# Tuning an antibody Fv against a Burkholderiaceae bacteriophage protein

The target is a bacteriophage protein from Burkholderiaceae, or possibly one domain of it: MKAIVEQDLKEAAIAGTIKDFIIEEVEGGFILLTIFARSNVEHVLYTQRKRARTWVNVNSLLEFIVQYKPELPEVRVRLIRRSNN

The starting design is an antibody Fv with heavy and light variable domains: VH: EVQLVESGGGLVQPGGSLRLSCAASGFTVSRYPMHWVRQAPGKGLEWVAYIRIRHGRTDYADSVKGRFTISADTSKNTAYLQMNSLRAEDTAVYYCARVLDGDPSYPLNFFAYWGQGTLVTVSS VL: DIQMTQSPSSLSASVGDRVTITCRASQDVIYLLAWYQQKPGKAPKLLIYSADTLQSGVPSRFSGSGSGTDFTLTISSLQPEDFATYYCQQSASYPWTFGQGTKVEIK

The two are predicted to dock like this:
């Protein structure tokens, strides 16, 4: 697990080193995990507002993913367990 | 008011086992990552383990992996640390800790709430 | 693992002094750094999070600064209750690690 910022995604997209994305459900929305080439380390996207970037609308998150890796055939979604309310 | 109360510490011989409890009040343990952090006498702080109940995820420091198990009982609002194959270097005060208010999301693991700690002594 | 190195390991100061403690990360932690105060026999208390954000209930004489690898905790006018050990902690990369601590003692 490692923190990154959007500049890291921009650089990786130019270099062609983005291997995969994972959408993870959190309280109040979704966060984005990125996996880069030659590693299985999951990287969490943070903002300059000093928090993980969170999307309420998953369609907006899918548009963000397509912006950085438009050829990606699928994205895995991790859901939280509903039974522990 | 958020409170965390550890219990279960004591004196144990090398190779022995103990189970620590962290009883939580003022919040629901399934909504926040719960952590154990330890401090050997006269030494600094070392992160030990966490659980993210609603994600079904746990992880451990390399020094305890395979020997310690973190778990939770949501019906009792309590986290646990099962410590097996104890060694002298596991001697420490064990704290349970919860992350900041308003950051129940995954990535800001800063510990705003701590229990009083429970002492584990591993000695012949 | 990201190693956190604090400087100095200890210092002696008088009430009213300006105290500065530094923390260096072995890798970029962006702004994901916290400062804690710990008094003997007590749990740590969170002072500063996300490098420069003051935790609720913490006096304004405490401030944090820095980003990337170099961070500073400043106490603008040391008070008697500030004699304690201070720790930095990063949460940018698993495992989360603490500095070795800085003990602030009365002169």
């Amino acid at each position: 697990m490692k923190a990154i910022v959007e500049q890291d995604l921009k650089e990786a997209a130019i270099a062609g080193t983005i291997k995969d994305f994972i959408i993870e459900e959190v309280e109040g929305g979704f966060i984005l995990l990125t996996i880069f080439a030659r590693s299985n380390v999951e990287h969490v996207l943070y903002t300059q507002r000093k928090r993980a970037r969170t999307w309420v609308n998953v369609n907006s998150l899918l548009e963000f993913i397509v912006q950085y890796k438009p050829e990606l055939p699928e994205v895995r979604v991790r859901l939280i367990r509903r039974s522990n309310n | 008011e958020v409170q965390l109360v550890e219990s279960g510490g004591g004196l144990v011989q090398p190779g022995g086992s103990l189970r620590l409890s962290c009883a939580a009040s003022g919040f629901t343990v399934s909504r926040y990552p719960m952590h154990w952090v330890r401090q050997a006498p006269g030494k600094g702080l070392e992160w030990v383990a966490y659980i993210r109940i609603r994600h079904g995820r746990t992880d451990y420091a390399d020094s305890v992996k395979g020997r310690f198990t973190i778990s939770a009982d949501t019906s009792k609002n309590t986290a646990y640390l099962q410590m097996n194959s104890l060694r002298a270097e596991d001697t420490a005060v064990y704290y349970c800790a919860r992350v900041l208010d308003g950051d129940p999301s995954y990535p800001l693991n800063f510990f705003a709430y701590w229990g009083q700690g429970t002492l584990v002594t591993v000695s012949s | 693992d990201i190693q956190m190195t604090q400087s100095p390991s200890s210092l002696s100061a008088s009430v009213g002094d300006r105290v500065t403690i530094t923390c260096r990360a072995s890798q970029d932690v962006i702004y994901l750094l916290a400062w804690y105060q710990q008094k003997p026999g007590k749990a740590p208390k969170l002072l500063i999070y996300s490098a420069d954000t003051l935790q609720s209930g913490v006096p304004s004489r405490f401030s944090g600064s820095g980003s990337g690898t170099d961070f500073t905790l400043t106490i603008s006018s040391l008070q008697p209750e500030d004699f304690a050990t201070y720790y930095c902690q990063q949460s940018a990369s698993y495992p989360w690690t603490f500095g070795q601590g800085t003990k602030v003692e009365i002169k």

Residues are numbered sequentially along each chain, not by an antibody scheme. Binder residues are labelled heavy or light, and all others belong to the target. Every structure and binding effect here was computed, and none was observed in an experiment.

The site spanned both strands and loops. The heavy chain faced acidic E24, E27 and E42, the segment around I80 and R81, and a hydrophobic patch including I31 and V44. The light chain met the N-terminus and the stretch from Y46 to R51. Each step below was compared with its parent, the best design up to that point.

## Step 1: light S50T

With light S50T introduced, predicted affinity rose, and the change was carried forward. Like the serine, the threonine in CDR-L2 lay against K50 and hydrogen-bonded to it through its own backbone. Elsewhere, heavy Y106 gained contact with Y46. The extra methyl may have settled the interface, though the unchanged local contacts offer no clear explanation.

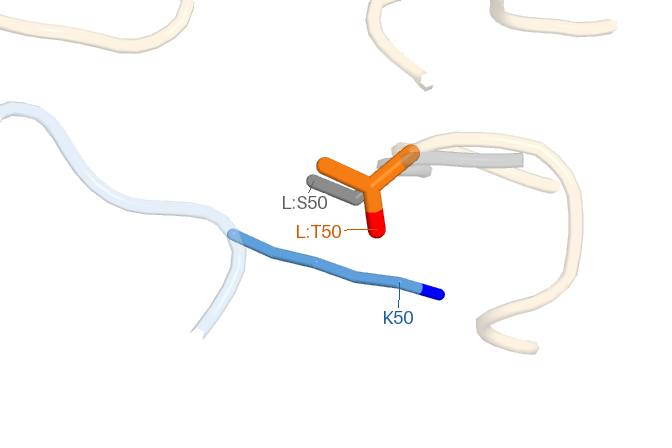
Light S50T beside K50, with the old side chain in gray, the new one in orange and the target in blue. Only one of the repeated predictions is pictured each time, with dashes for its possible hydrogen bonds; the text follows the consensus of the predictions, so the two can differ.

## Step 2: light L32F

Light L32F produced a large loss in predicted binding and was discarded. The leucine in CDR-L1 had rested on Y46. Phenylalanine kept that contact and reached A3, while heavy L108 also met Y46. However, light Y31 lost its packing on Y46 and T47 and its hydrogen bond to the R51 backbone. The larger ring probably crowded its neighbour out of place.

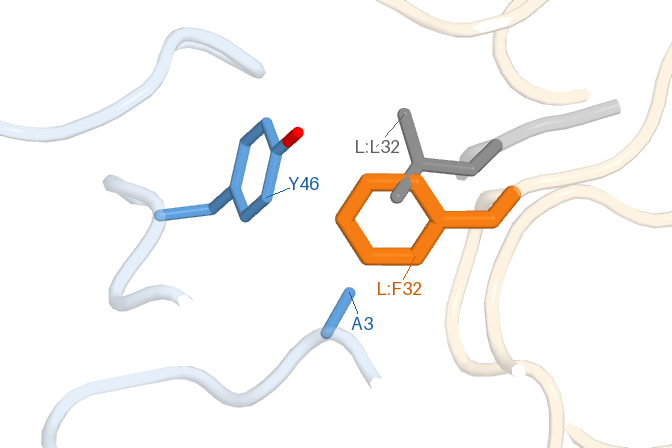
Light L32F with target residues A3 and Y46.

## Step 3: heavy R31K

After heavy R31K, the target was predicted to be bound about as well as by the parent, which stayed in place. The arginine in CDR-H1 had formed a salt bridge with E27, whereas the shorter lysine only grazed it. Heavy S105 picked up contact with T54. Either that compensated, or the bridge contributed little.

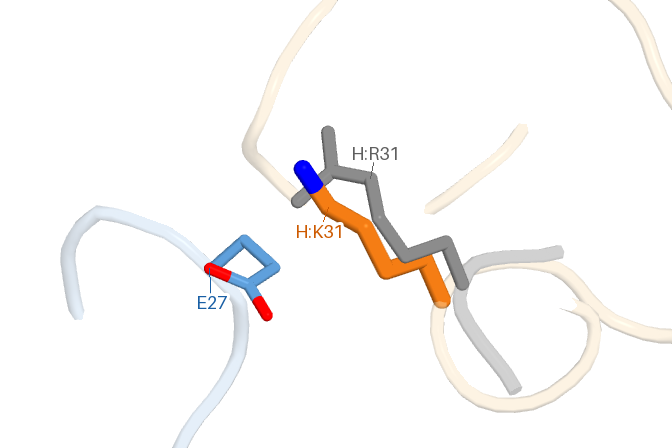
Heavy R31K with target residue E27.

## Step 4: light A92I

The light A92I change badly hurt predicted binding and was dropped. The alanine in CDR-L3 had shared a backbone-to-backbone hydrogen bond with A3. With isoleucine, the complex could not be modelled reliably, so its contacts are unknown. A bulky, beta-branched side chain may fit poorly where two main chains come so close.

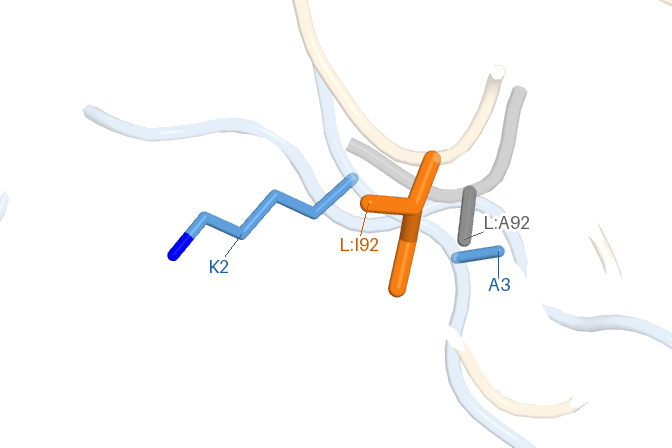
Light A92I with target residues K2 and A3.

## Step 5: heavy Y106R

What heavy Y106R produced was much weaker predicted binding, so the tyrosine stayed. Its ring had extended from CDR-H3 to cover I31, V44, Y46 and A52. Arginine merely brushed A52, and light Y31 lost its hydrogen bond to the R51 backbone. A flexible, charged side chain was evidently a poor match for this largely nonpolar surface.

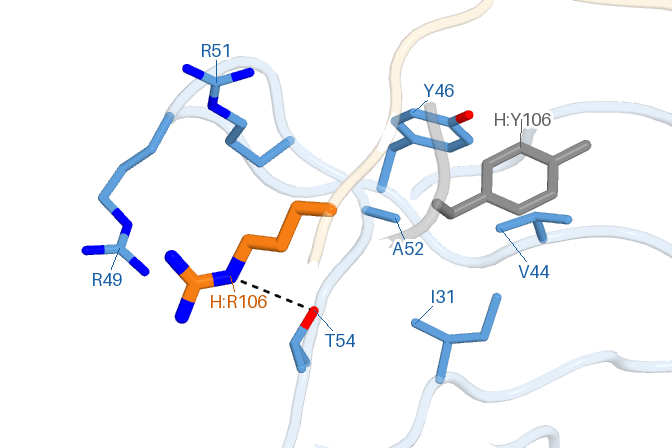
Heavy Y106R among target residues including I31, V44, Y46 and A52.

## Step 6: light Y94L

With light Y94L in place, modelled affinity rose, giving a new parent. Both residues sat against M1 and linked CDR-L3 to it through a main-chain hydrogen bond. Leucine may fit the flexible, greasy methionine more comfortably than a tyrosine ring does, but the contacts alone do not account for the gain.

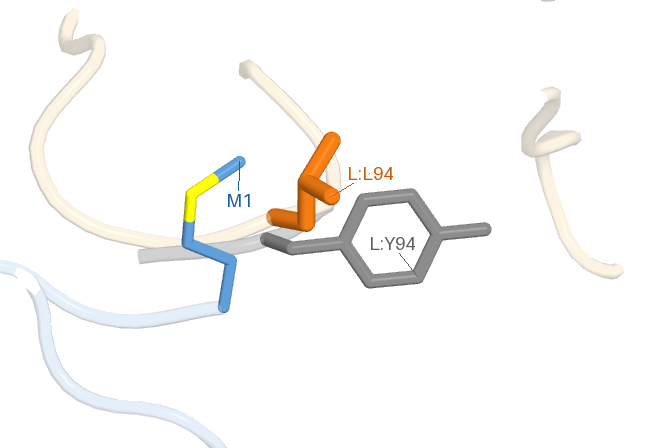
Light Y94L with target residue M1.

## Step 7: heavy R54G

Heavy R54G made essentially no net difference to predicted binding and was not kept. Removing this CDR-H2 side chain removed a salt bridge with E27, while the main-chain hydrogen bond to R81 survived. That suggests the position contributed more through its backbone than its charge.

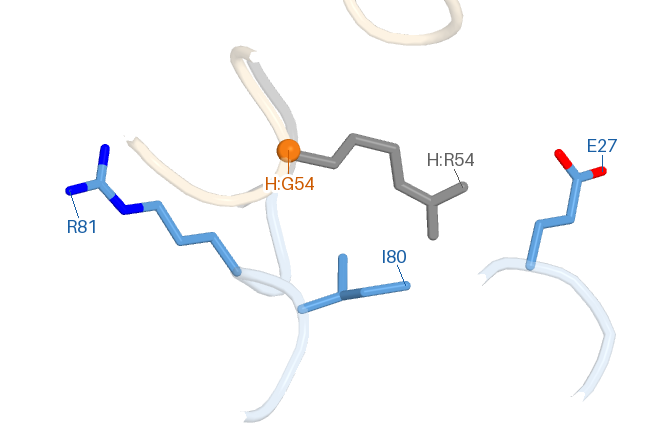
Heavy R54G with target residues E27, I80 and R81.

## Step 8: heavy R52I

Following heavy R52I, the target was expected to be bound less well than by the parent, and the change was rejected. This CDR-H2 arginine had paired with E24, but isoleucine found no lasting contact. Heavy R57 formed its own salt bridge to E24, apparently without making up the loss. This acidic spot seemed to prefer a long, positive side chain at heavy 52.

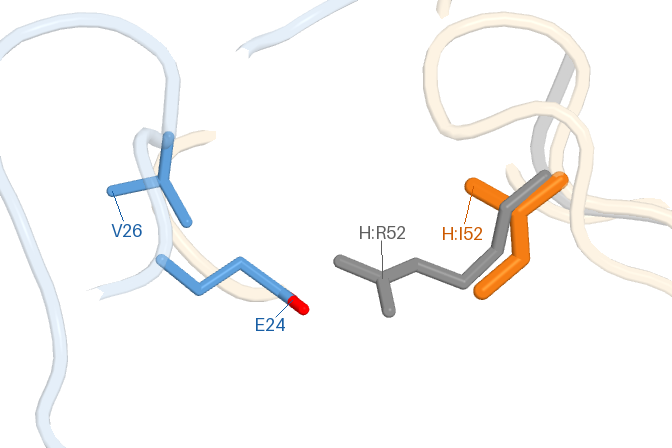
Heavy R52I with target residues E24 and V26.

## Step 9: light A92Y

Light A92Y hurt predicted binding and was set aside. Tyrosine preserved the alanine's main-chain bond with A3, added another hydrogen bond to the A3 backbone, and pressed against K2 and A3. Those extra contacts do not explain a loss. Since isoleucine also fared poorly, the simplest inference is that this position favored a small residue.

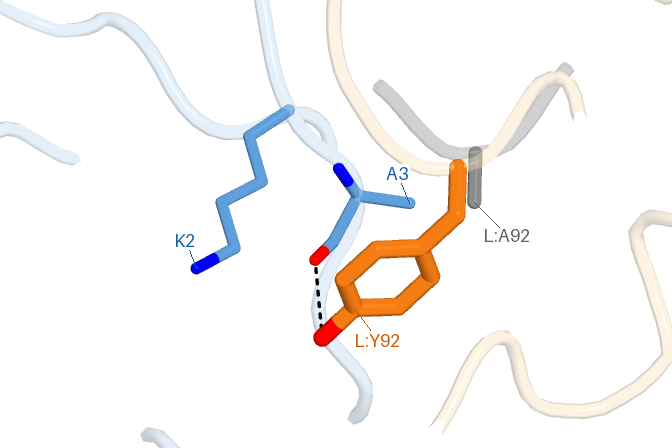
Light A92Y with target residues K2 and A3.

## Step 10: heavy I53L

What heavy I53L gave was roughly unaltered predicted binding, and the parent was retained. Both isomers made only glancing contact with R81 from CDR-H2, so their different branching probably mattered little. Heavy S105 gained a hydrogen bond to the E27 backbone, with no evident benefit.

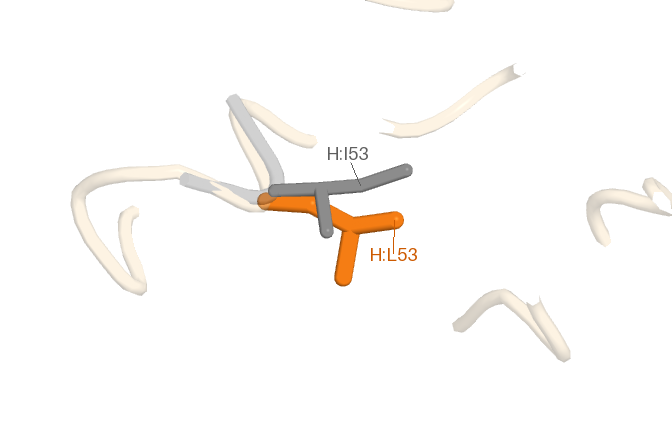
Heavy I53L, with no target residue near enough to be drawn.

## Step 11: heavy S105T

With heavy S105T introduced, predicted affinity held about steady, and the serine was kept. Either residue in CDR-H3 only skimmed V26, E27 and T54. The added methyl seemed to find neither a pocket to fill nor anything to clash with.

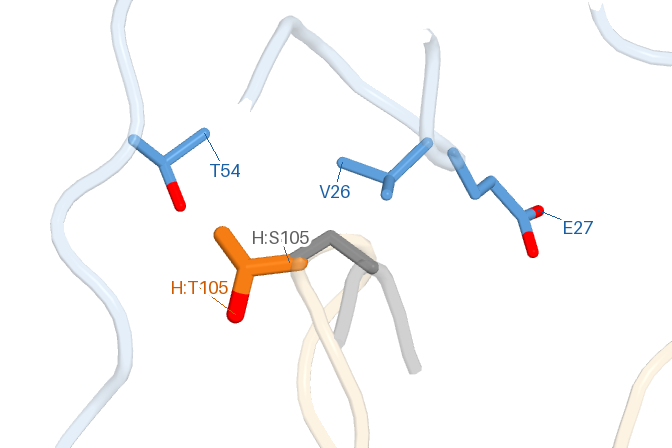
Heavy S105T with target residues V26, E27 and T54.

## Step 12: heavy R54I

Introduced into the parent, heavy R54I brought no real shift in computed binding and was not adopted. The salt bridge with E27 disappeared and the backbone bond to R81 remained. Isoleucine settled on I80, but heavy H55 lost its own contact there. Together with the glycine result, this pointed to a position tolerant of very different side chains.

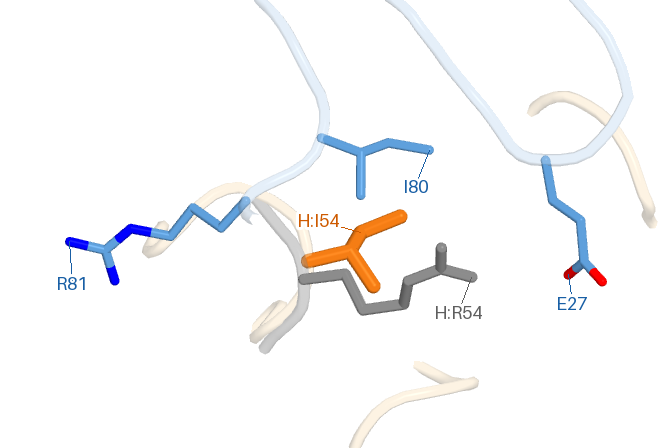
Heavy R54I with target residues E27, I80 and R81.

## Step 13: heavy Y106E

After heavy Y106E, the target was predicted to be bound more weakly than by the parent, so the change was discarded. In this parent the tyrosine had touched V26, I31, V44, Y46 and A52. Glutamate kept only I31 and placed its negative charge near E24. Because both charges had now done worse here, lost hydrophobic packing was the likeliest shared cause, perhaps compounded this time by repulsion.

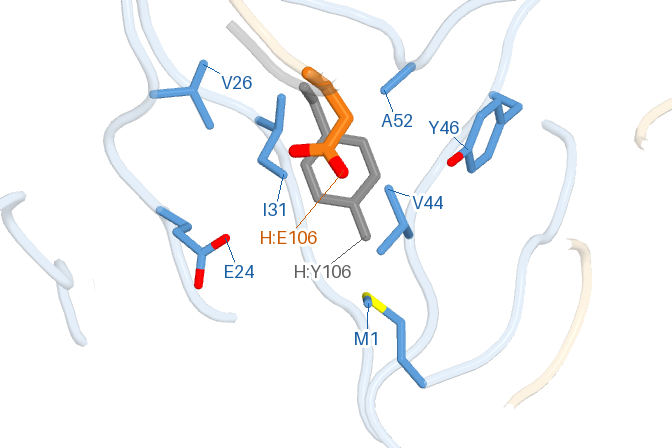
Heavy Y106E among target residues including E24, V26, I31, V44, Y46 and A52.

## Step 14: heavy P107L

The heavy P107L change helped predicted binding and was carried forward. The proline in CDR-H3 had made no consistent contact. Leucine nestled against M1, I31 and A52, and its backbone hydrogen-bonded to Y46. Light W96 also gained contact with M1, while heavy Y106 gave up I31 and A52.

Leucine thus took over part of the hydrophobic patch. Replacing proline also frees a backbone NH and lets the loop adjust, so both side chain and main chain may have contributed.

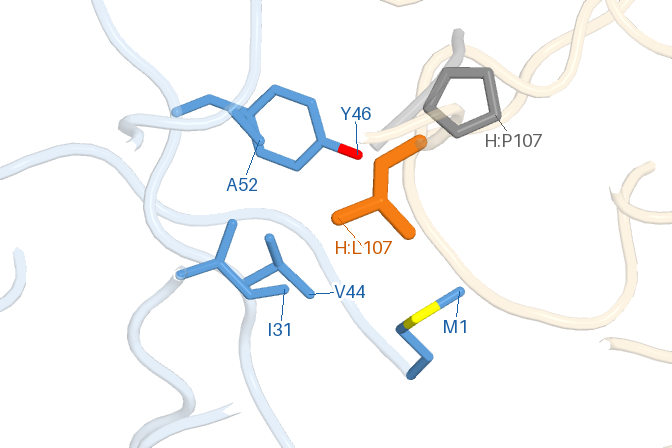
Heavy P107L with target residues M1, I31, V44, Y46 and A52.

## Step 15: heavy I53W

What heavy I53W yielded was much the same predicted binding, leaving the parent unchanged. In this parent, the backbone of heavy I53 hydrogen-bonded to R81. Tryptophan kept that bond and added packing on R81, but light W96 lost contact with M1. The two effects may have cancelled, or the side chain here may simply matter little.

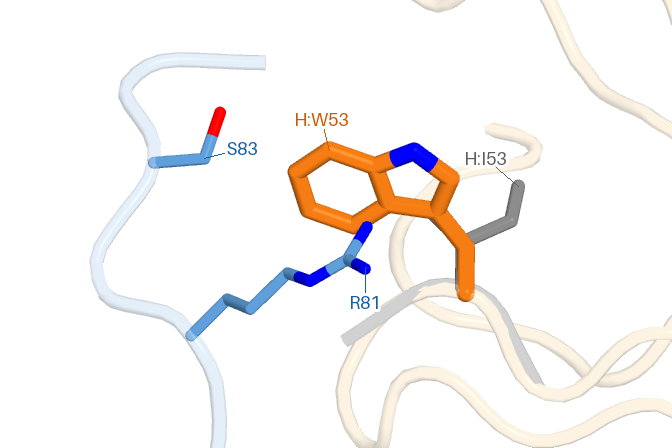
Heavy I53W with target residues R81 and S83.

## Step 16: light L32I

With light L32I introduced, predicted affinity fell, and the leucine was retained. Isoleucine still touched Y46, and light I30 gained contacts with A3 and I4, but heavy L107 lost A52. Moving the branch closer to the backbone may have shifted the surrounding packing. As with phenylalanine, a different shape here appeared to disturb other binder residues.

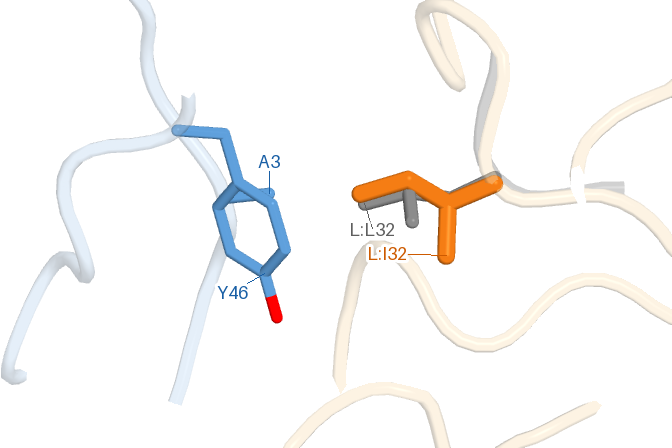
Light L32I with target residues A3 and Y46.

## The resulting design

The best design combined light S50T/Y94L with heavy P107L: VH: EVQLVESGGGLVQPGGSLRLSCAASGFTVSRYPMHWVRQAPGKGLEWVAYIRIRHGRTDYADSVKGRFTISADTSKNTAYLQMNSLRAEDTAVYYCARVLDGDPSYLLNFFAYWGQGTLVTVSS VL: DIQMTQSPSSLSASVGDRVTITCRASQDVIYLLAWYQQKPGKAPKLLIYTADTLQSGVPSRFSGSGSGTDFTLTISSLQPEDFATYYCQQSASLPWTFGQGTKVEIK

It was predicted to bind far better than the starting design, and its interface was modelled with confidence.

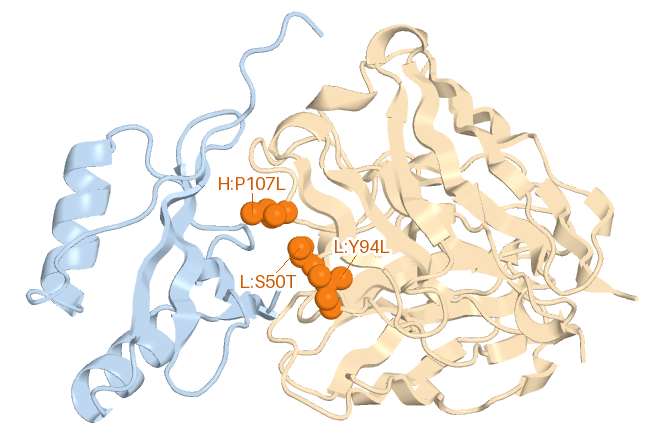
The whole final complex, with the target in pale blue, the binder in pale orange and the side chains that differ from the start as orange spheres.

## What this target wants from a binder

The predictions favor nonpolar side chains over the patch formed by M1, I31, Y46 and A52. Leucine at heavy 107 covered much of it, with light L94 and light W96 also enclosing M1. At heavy 106, tyrosine was preferred to either charge, although those comparisons preceded heavy P107L and the tyrosine was not among the final design's main contacts.

Along Y46 to R51, they favor leucine at light 32 and threonine at light 50, with light Y31 left free to pack and hydrogen-bond. Light D52 paired with K50 but was never varied. At the N-terminus, light 92 and 94 supplied backbone hydrogen bonds, and alanine was the preferred residue at light 92.

On the acidic side, the predictions favor arginine at heavy 52, facing E24. Individual salt bridges to E27 looked dispensable, and heavy 31, 53, 54 and 105 tolerated the substitutions tried without gaining from them. The changes to avoid are added bulk at light 92, a ring or beta branch at light 32, charge at heavy 106, and loss of the positive side chain at heavy 52.